The starting design was a 123-residue nanobody (VHH) directed at the Gll3429 protein from the Terrabacteria group. How it sat on that target was uncertain, because it could not be placed reliably in any one position. All structures and binding outcomes described here were predicted by computation, and none was measured in the laboratory.

Target sequence: MEVSKIDAGRDETCEHTGLHPEAVARAAARVGALAHINELAQLFAAFGDPTRLRILTALRSGDLCVCDLTAVLGMTASAVSHQLRLLRNLRLVRSRKVGRVVYYHLDDEHVLNLLAQGEAHIRHD

Starting design: QVQLVETGGGLVQAGGSLRLSCAASGSTISRYTMGWFRQAPGKEREFVATISSSGGYIYYADSVKGRFTISRDNGKNMVYLQMHSLKPEDTAIYYCAARDAVPYPGPQFYDYWGQGTQVTVSS

Co-folded model of the target and the binder:
Amino acid sequence: MEVSKIDAGRDETCEHTGLHPEAVARAAARVGALAHINELAQLFAAFGDPTRLRILTALRSGDLCVCDLTAVLGMTASAVSHQLRLLRNLRLVRSRKVGRVVYYHLDDEHVLNLLAQGEAHIRHD
Amino acid sequence: QVQLVETGGGLVQAGGSLRLSCAASGSTISRYTMGWFRQAPGKEREFVATISSSGGYIYYADSVKGRFTISRDNGKNMVYLQMHSLKPEDTAIYYCAARDAVPYPGPQFYDYWGQGTQVTVSS
């Protein structure tokens, strides 16, 4: 039986000589510092959908109600409302009532930054 | 909830400069997008400039680009409009405004407004 396999059994991590243990320790510390990893994953998954991206993009032009979004996107009111609930739960959009109309807008500047950085990355800016 | 008061307006000759200030009270402006709008007699209120809460997104009306600069100091709860190369066409009441959302050039979605300060540019 080779003794090298015993080295892997000494702790919960895979340790190697020199360079690998230090790199792994630094990486593990960074991963462990992600206190909200599931929320972060849900946030990025929301951006992984063309329909939600079209809604977020439309809202960069200003506040829009459900009817405005149906006209812009060619979707039903129920489909738009469903997407807006998902986006609101992730704090990507907020709503406000002006008179009898409920308008939606991007939640804050961070949402603008995420959209802009994604666009810049795709264009290699 | 936030109250806005503009100062720094006045009479200036064409080609001159003015700096408008907007003092906020009642609430910090650090969460708000801030904007400057203006209204000439007989005209609708028009967009001049807007600045996001962090200052990272700034937009100007085409008619003022290169001549006006919007800025903010969240620590002092202040917004500024530095105006250079003023023209008679810039004559208007200038309004400071705030909204709790990303920048937008339309006045209809700004919730809080100052009383305005008069800027008069003589030829």
């Amino acid at each position: 039986m080779e003794v090298s396999k015993i080295d892997a059994g000494r702790d919960e991590t895979c340790e190697h000589t020199g360079l690998h243990p230090e790199a792994v320790a630094r990486a593990a510390a960074r991963v462990g510092a992600l206190a909200h990893i599931n929320e972060l994953a849900q946030l990025f998954a929301a951006f992984g959908d063309p329909t939600r991206l079209r809604i977020l993009t439309a809202l960069r032009s200003g506040d829009l109600c459900v009817c405005d979004l149906t006209a812009v996107l060619g979707m039903t009111a129920s489909a738009v409302s469903h997407q807006l609930r998902l986006l609101r739960n992730l704090r990507l959009v907020r709503s406000r009532k002006v008179g009898r109309v409920v308008y939606y807008h991007l939640d804050d500047e961070h949402v603008l930054n995420l959209l802009a950085q994604g666009e810049a990355h795709i264009r290699h800016d | 909830q936030v109250q806005l008061v503009e100062t720094g307006g006045g009479l200036v000759q064409a080609g001159g400069s003015l700096r408008l200030s907007c003092a906020a009270s009642g609430s910090t402006i650090s969460r708000y997008t801030m904007g400057w709008f203006r209204q000439a007699p007989g005209k609708e209120r028009e967009f001049v400039a807007t600045i996001s809460s962090s200052g990272g997104y700034i937009y100007y009306a085409d008619s003022v680009k290169g001549r006006f600069t919007i800025s903010r100091d969240n620590g002092k709860n202040m917004v500024y409009l530095q105006m250079h190369s003023l023209k008679p066409e810039d004559t208007a009441i200038y309004y400071c405004a705030a909204r709790d959302a990303v920048p937008y050039p339309g006045p209809q979605f700004y919730d809080y407004w100052g009383q305005g300060t008069q800027v008069t540019v003589s030829s």

Residues are numbered sequentially along each chain, without an antibody numbering scheme. Each variant was compared with the parent sequence, meaning the best design at that point.

## Variant 1: T28S

T28S removed a methyl group from Thr28 in the binder's CDR1, a residue with no dependable contacts. The prediction was that it would leave the binder about as potent as the parent sequence. The binding position remained unresolved, so the structure offered no explanation, although so conservative a replacement is often tolerated. Thr28 was kept.

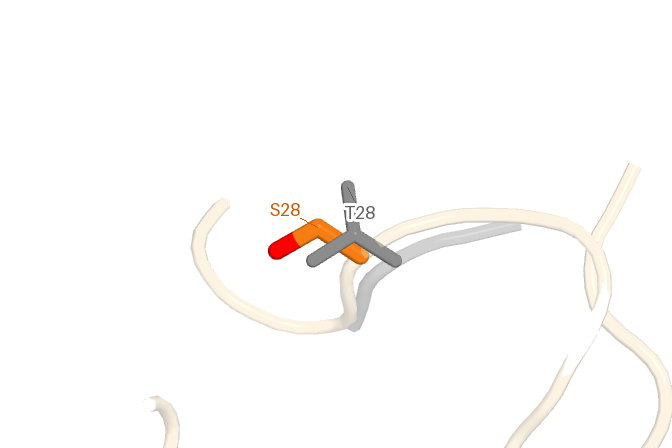
The T28S replacement, with the old side chain gray and the new one orange; target residues, blue in close-ups, are here too distant to be drawn. Dashes in these pictures mark polar contacts in a single prediction; the description keeps to bonds found in a majority of the models.

## Variant 2: R99Y

R99Y exchanged the positive Arg99 of CDR3, whose partners could not be assigned, for a neutral aromatic residue. The model indicated impaired binding. Tyr99 could not be placed with confidence either, so a need for the charge was only a possibility. The replacement was discarded.

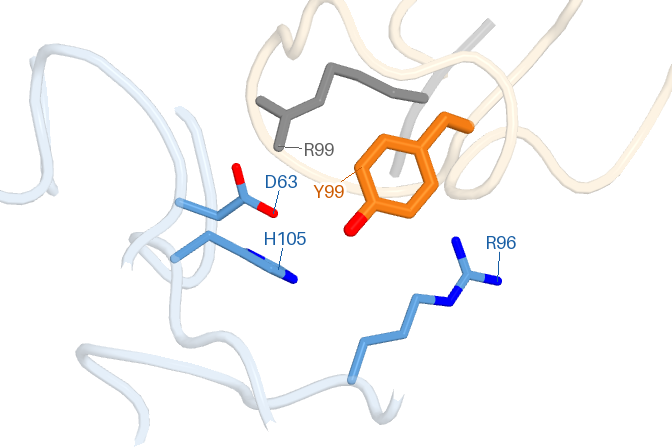
R99Y with target residues Asp63, Arg96 and His105.

## Variant 3: P103R

P103R put a long, charged side chain in place of Pro103 in CDR3, which had no established contacts. Its computed effect on binding was unfavorable. The complex stayed poorly defined, but proline restricts the backbone, and its removal may have loosened the loop. Pro103 was retained.

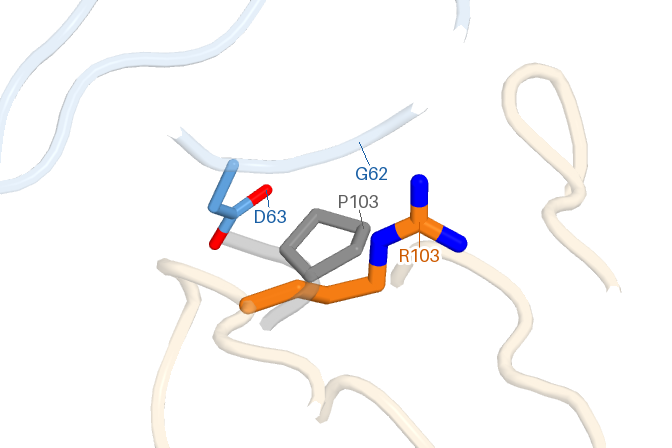
P103R with target residues Gly62 and Asp63, the old binder laid onto the new pose.

## Variant 4: Y57T

Y57T replaced the ring of Tyr57 in CDR2, whose contacts were uncertain, with a short, branched alcohol. Predicted affinity went down. No trustworthy interface emerged, though the result suggested that a hydroxyl group was no substitute for the whole aromatic side chain. The parent sequence stood.

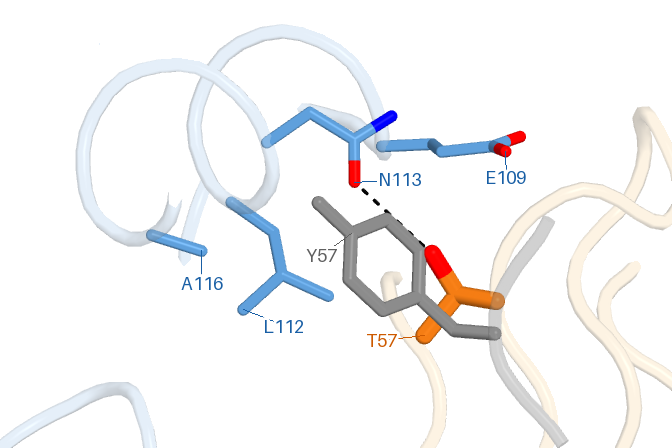
Y57T with target residues Glu109, Leu112, Asn113 and Ala116.

## Variant 5: S52Y

S52Y greatly enlarged Ser52 of CDR2, another residue without assignable partners. The binder carrying it underperformed the parent sequence in modelled binding. Crowding by the ring was a plausible cause, but the structure was too uncertain to show this. Ser52 stayed.

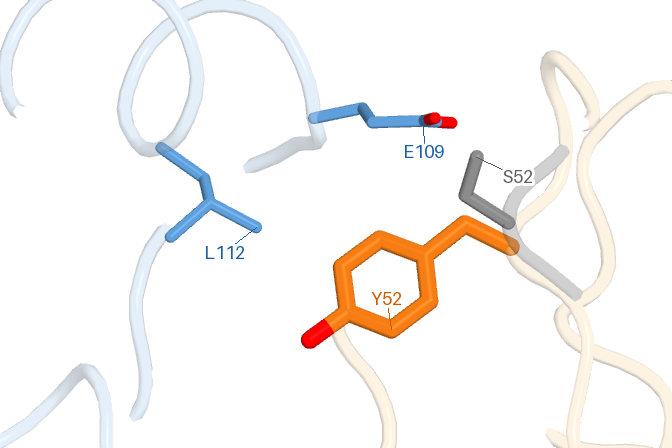
S52Y with target residues Glu109 and Leu112.

## Variant 6: Y57D

Y57D introduced a small, negative side chain at binder Tyr57, whose surroundings were still undefined. It was predicted to render the binder less potent than the parent sequence. Again there were no reliable contacts to inspect. Aspartate, like threonine, lacks a broad aromatic surface, and that shared loss may explain both results. It was not adopted.

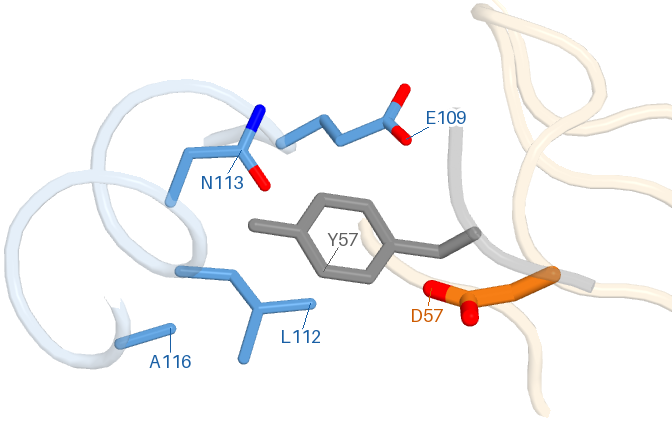
Y57D with target residues Glu109, Leu112, Asn113 and Ala116.

## Variant 7: Y57W

Y57W exchanged the same tyrosine, still without known partners, for the larger indole of tryptophan. The model returned improved binding, and this variant became the parent sequence.

The binder now took up a well-defined position. Trp57 lay against Glu109, Leu112 and Ala116 of the target and formed a hydrogen bond to its Asn113. Residues three or four apart share one face of a helix, and a flat ring can cover several of them. In this sequence, the broader ring probably helped CDR2 settle on that face.

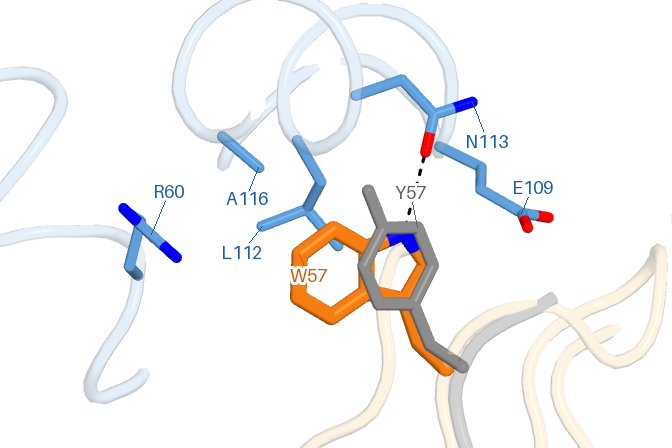
Y57W with target residues Arg60, Glu109, Leu112, Asn113 and Ala116.

## Variant 8: V102P

V102P altered Val102 of CDR3, which rested against target residues Leu106, Asp108 and Leu112. The predicted effect on binding was favorable, and the replacement was carried forward.

Pro102 still touched Leu106 and Asp108 but no longer reached Leu112, so the contacts alone did not explain the gain. Proline's ring limits backbone rotation, and next to the binder's Pro103 it may have held the loop in a shape that suited the target.

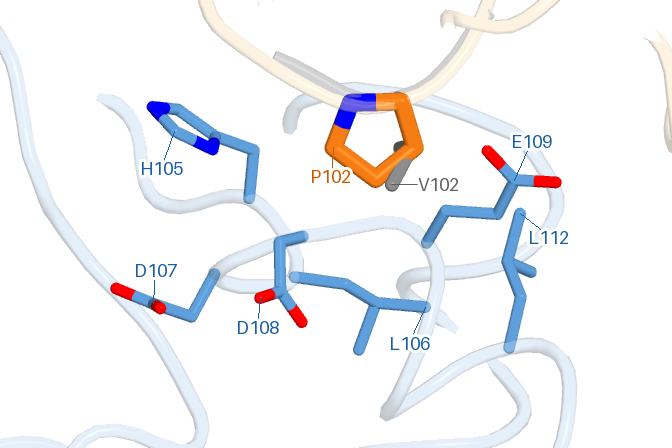
V102P with target residues His105, Leu106, Asp107, Asp108, Glu109 and Leu112.

## Variant 9: S54T

S54T added a methyl group to Ser54 of CDR2, which hydrogen-bonded to target Glu109 through both backbone and side chain. Computed affinity was essentially flat. Thr54 preserved these bonds and also packed against the glutamate. The hydroxyl and backbone common to both residues presumably did the useful work, with little added by the methyl. Ser54 was kept.

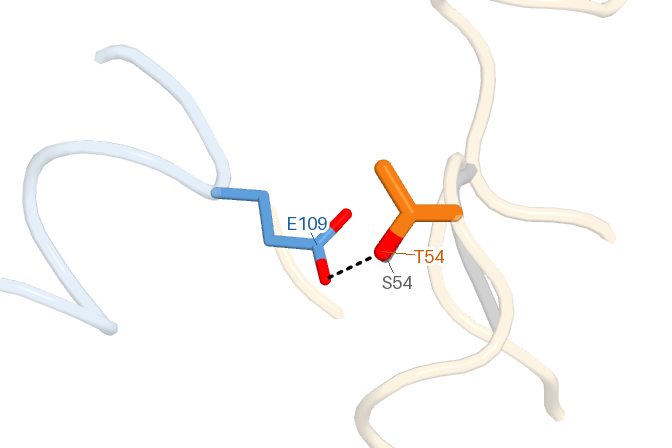
S54T with target residue Glu109.

## Variant 10: Y104T

Y104T shortened Tyr104 of CDR3, which leaned on Gly62 in a target loop. The resulting binder far outperformed the parent sequence in predicted binding and took its place.

Thr104 fitted against target Asp63 and hydrogen-bonded to both its side chain and its backbone. Elsewhere, binder Gln108 gained contact with target Val98. There were apparent costs as well: binder Asp100 lost its salt bridge to target Arg94, and binder Arg99 came near the similarly charged target Arg96. A hydroxyl held close to the backbone probably allowed a snug polar fit at Asp63 that outweighed those costs.

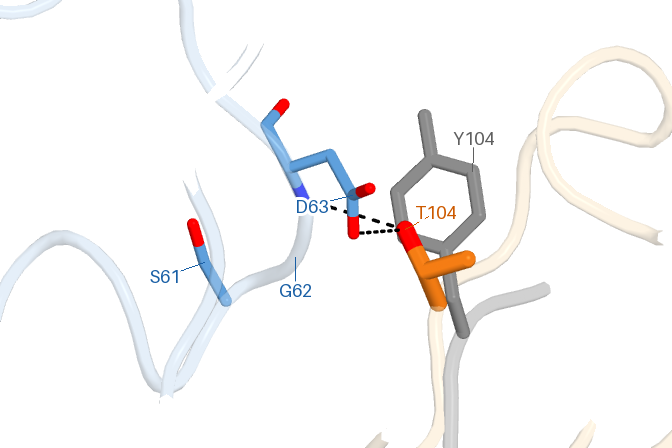
Y104T with target residues Ser61, Gly62 and Asp63.

## Variant 11: R99N

R99N placed a short, neutral amide at binder Arg99, which formed a salt bridge with target Asp63 while lying near target Arg96. It was predicted to make the binder far less potent, and Arg99 was retained.

Asn99 hydrogen-bonded to Arg96, and binder Phe109 gained packing against the same residue. However, the salt bridge disappeared, along with the hydrogen bonds and packing between binder Thr104 and Asp63. The arginine seemed to secure this part of CDR3 to the target loop, a role worth more than relief from a nearby like charge.

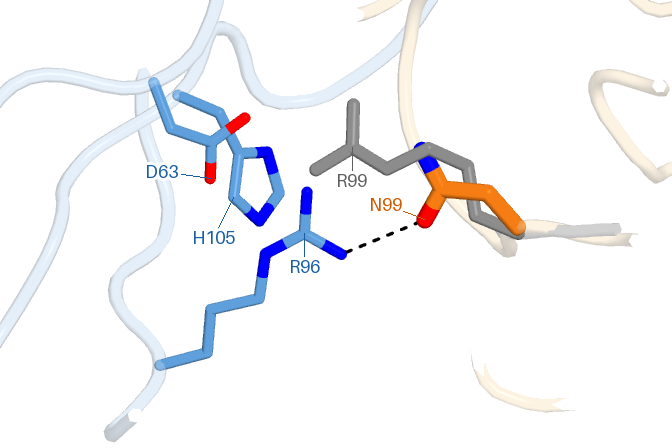
R99N with target residues Asp63, Arg96 and His105.

## Variant 12: A101E

A101E gave a longer, acidic side chain to Ala101 of CDR3, which touched His105 on a target strand. The model reported weaker binding.

Glu101 kept that contact and formed a salt bridge with target Arg96. Meanwhile, backbone hydrogen bonds were lost from binder Ser53 to target Glu109 and from binder Asp100 to target Arg94. Accommodating the glutamate may have shifted the binder enough to cost more than the new charge pair supplied. Ala101 remained.

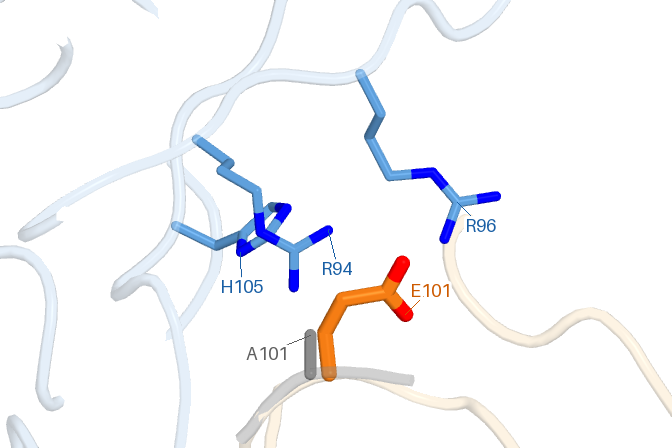
A101E with target residues Arg94, Arg96 and His105.

## Variant 13: W57Y

W57Y restored tyrosine at binder Trp57, which covered target Glu109, Leu112 and Ala116 and hydrogen-bonded to Asn113. The computed effect on binding was about neutral, so Trp57 stayed.

Tyr57 lost Ala116 but packed against Glu109, Leu112 and Asn113 and kept the hydrogen bond, while binder Pro102 gained contact with Leu112. Tryptophan's earlier advantage thus appeared to depend on context. With V102P+Y104T in CDR3, either aromatic residue may have been sufficient on the helix.

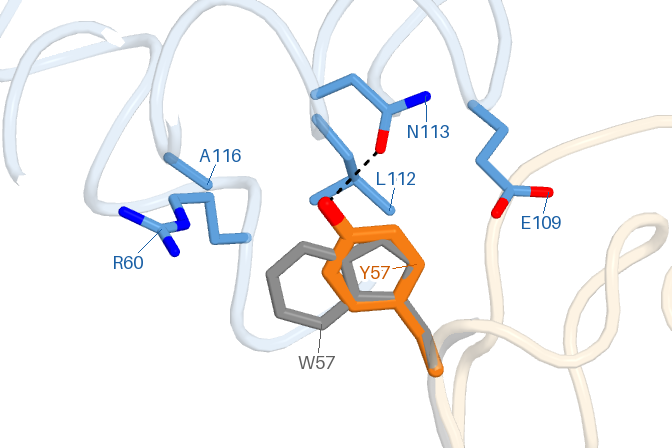
W57Y with target residues Arg60, Glu109, Leu112, Asn113 and Ala116.

## Variant 14: F109M

F109M substituted a flexible chain for the ring of Phe109 in CDR3. That ring nestled against target Asp63, Val98 and Tyr103, while the residue's backbone hydrogen-bonded to target Arg96. Predicted affinity fell.

Met109 had all the same partners, so the pattern of contacts did not account for the decline. A rigid, flat ring may have filled the site better than methionine, which also gives up more freedom on binding. Phe109 was kept.

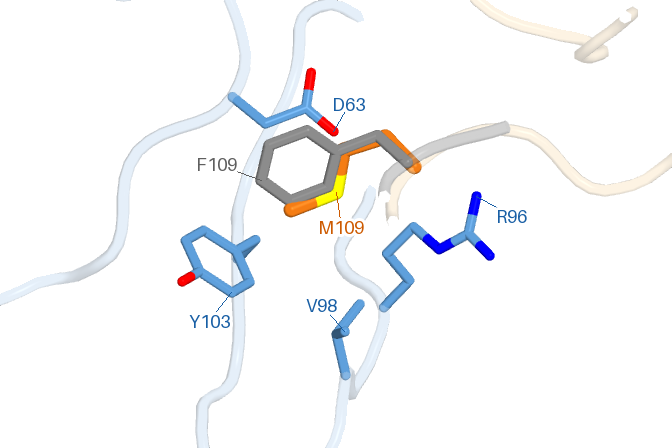
F109M with target residues Asp63, Arg96, Val98 and Tyr103.

## Variant 15: T104H

T104H introduced an imidazole ring at binder Thr104, which sat against target Asp63 and hydrogen-bonded to its backbone and side chain. This binder fell far short of the parent sequence in modelled binding and was set aside.

His104 touched target Gly62 and Asp63 and still bonded to the aspartate's backbone, but no longer to its side chain. The salt bridge from binder Asp100 to target Arg94 returned. The arrangement recalled that of Tyr104, suggesting that a ring here prevented the close fit available to threonine and that the salt bridge was poor compensation.

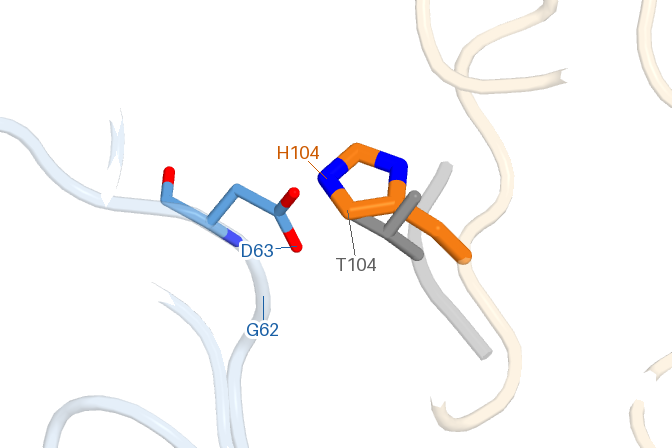
T104H with target residues Gly62 and Asp63.

## The final design and the target's preferences

The best design carried Y57W+V102P+Y104T. Its predicted binding was far better than that of the starting design, and its interface was modelled with confidence.

Final design: QVQLVETGGGLVQAGGSLRLSCAASGSTISRYTMGWFRQAPGKEREFVATISSSGGWIYYADSVKGRFTISRDNGKNMVYLQMHSLKPEDTAIYYCAARDAPPTPGPQFYDYWGQGTQVTVSS

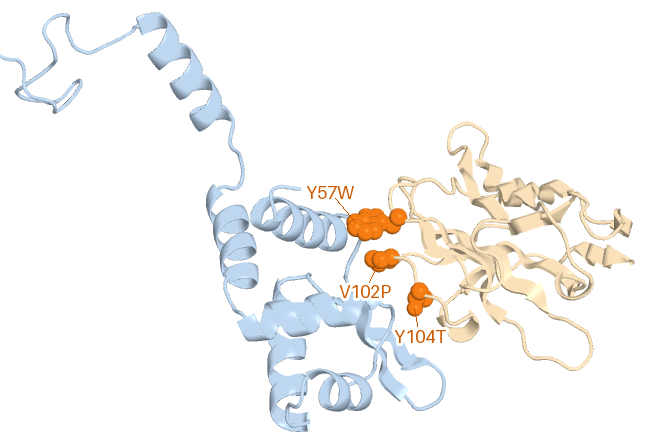
The whole final complex, with the target pale blue, the binder pale orange and the side chains that differ from the start as orange spheres.

On the target helix, the predictions favored a CDR2 with small hydroxyl residues at positions 52 to 54, hydrogen-bonded to target Glu109, and an aromatic residue at 57 lying across target Leu112 and bonding to Asn113. Threonine served about as well as serine at 54, as did tyrosine for tryptophan at 57 once CDR3 had changed.

The largest predicted effects centered on target Asp63, which was best served by a positive arginine at binder position 99 and a compact, hydrogen-bonding threonine at 104. Along the target strands, the predictions favored a small alanine at 101 against His105, proline at 102 against Leu106, and a phenyl ring at 109 against Val98 and Tyr103. Binder Asp111 also formed a salt bridge with target Arg96, though its contribution was not tested.

The predictions argued against rings at binder positions 52 and 104, small polar residues at 57, neutral replacements at 99, glutamate at 101, arginine at 103 and methionine at 109. An added salt bridge did not improve modelled binding when it came at the expense of existing hydrogen bonds.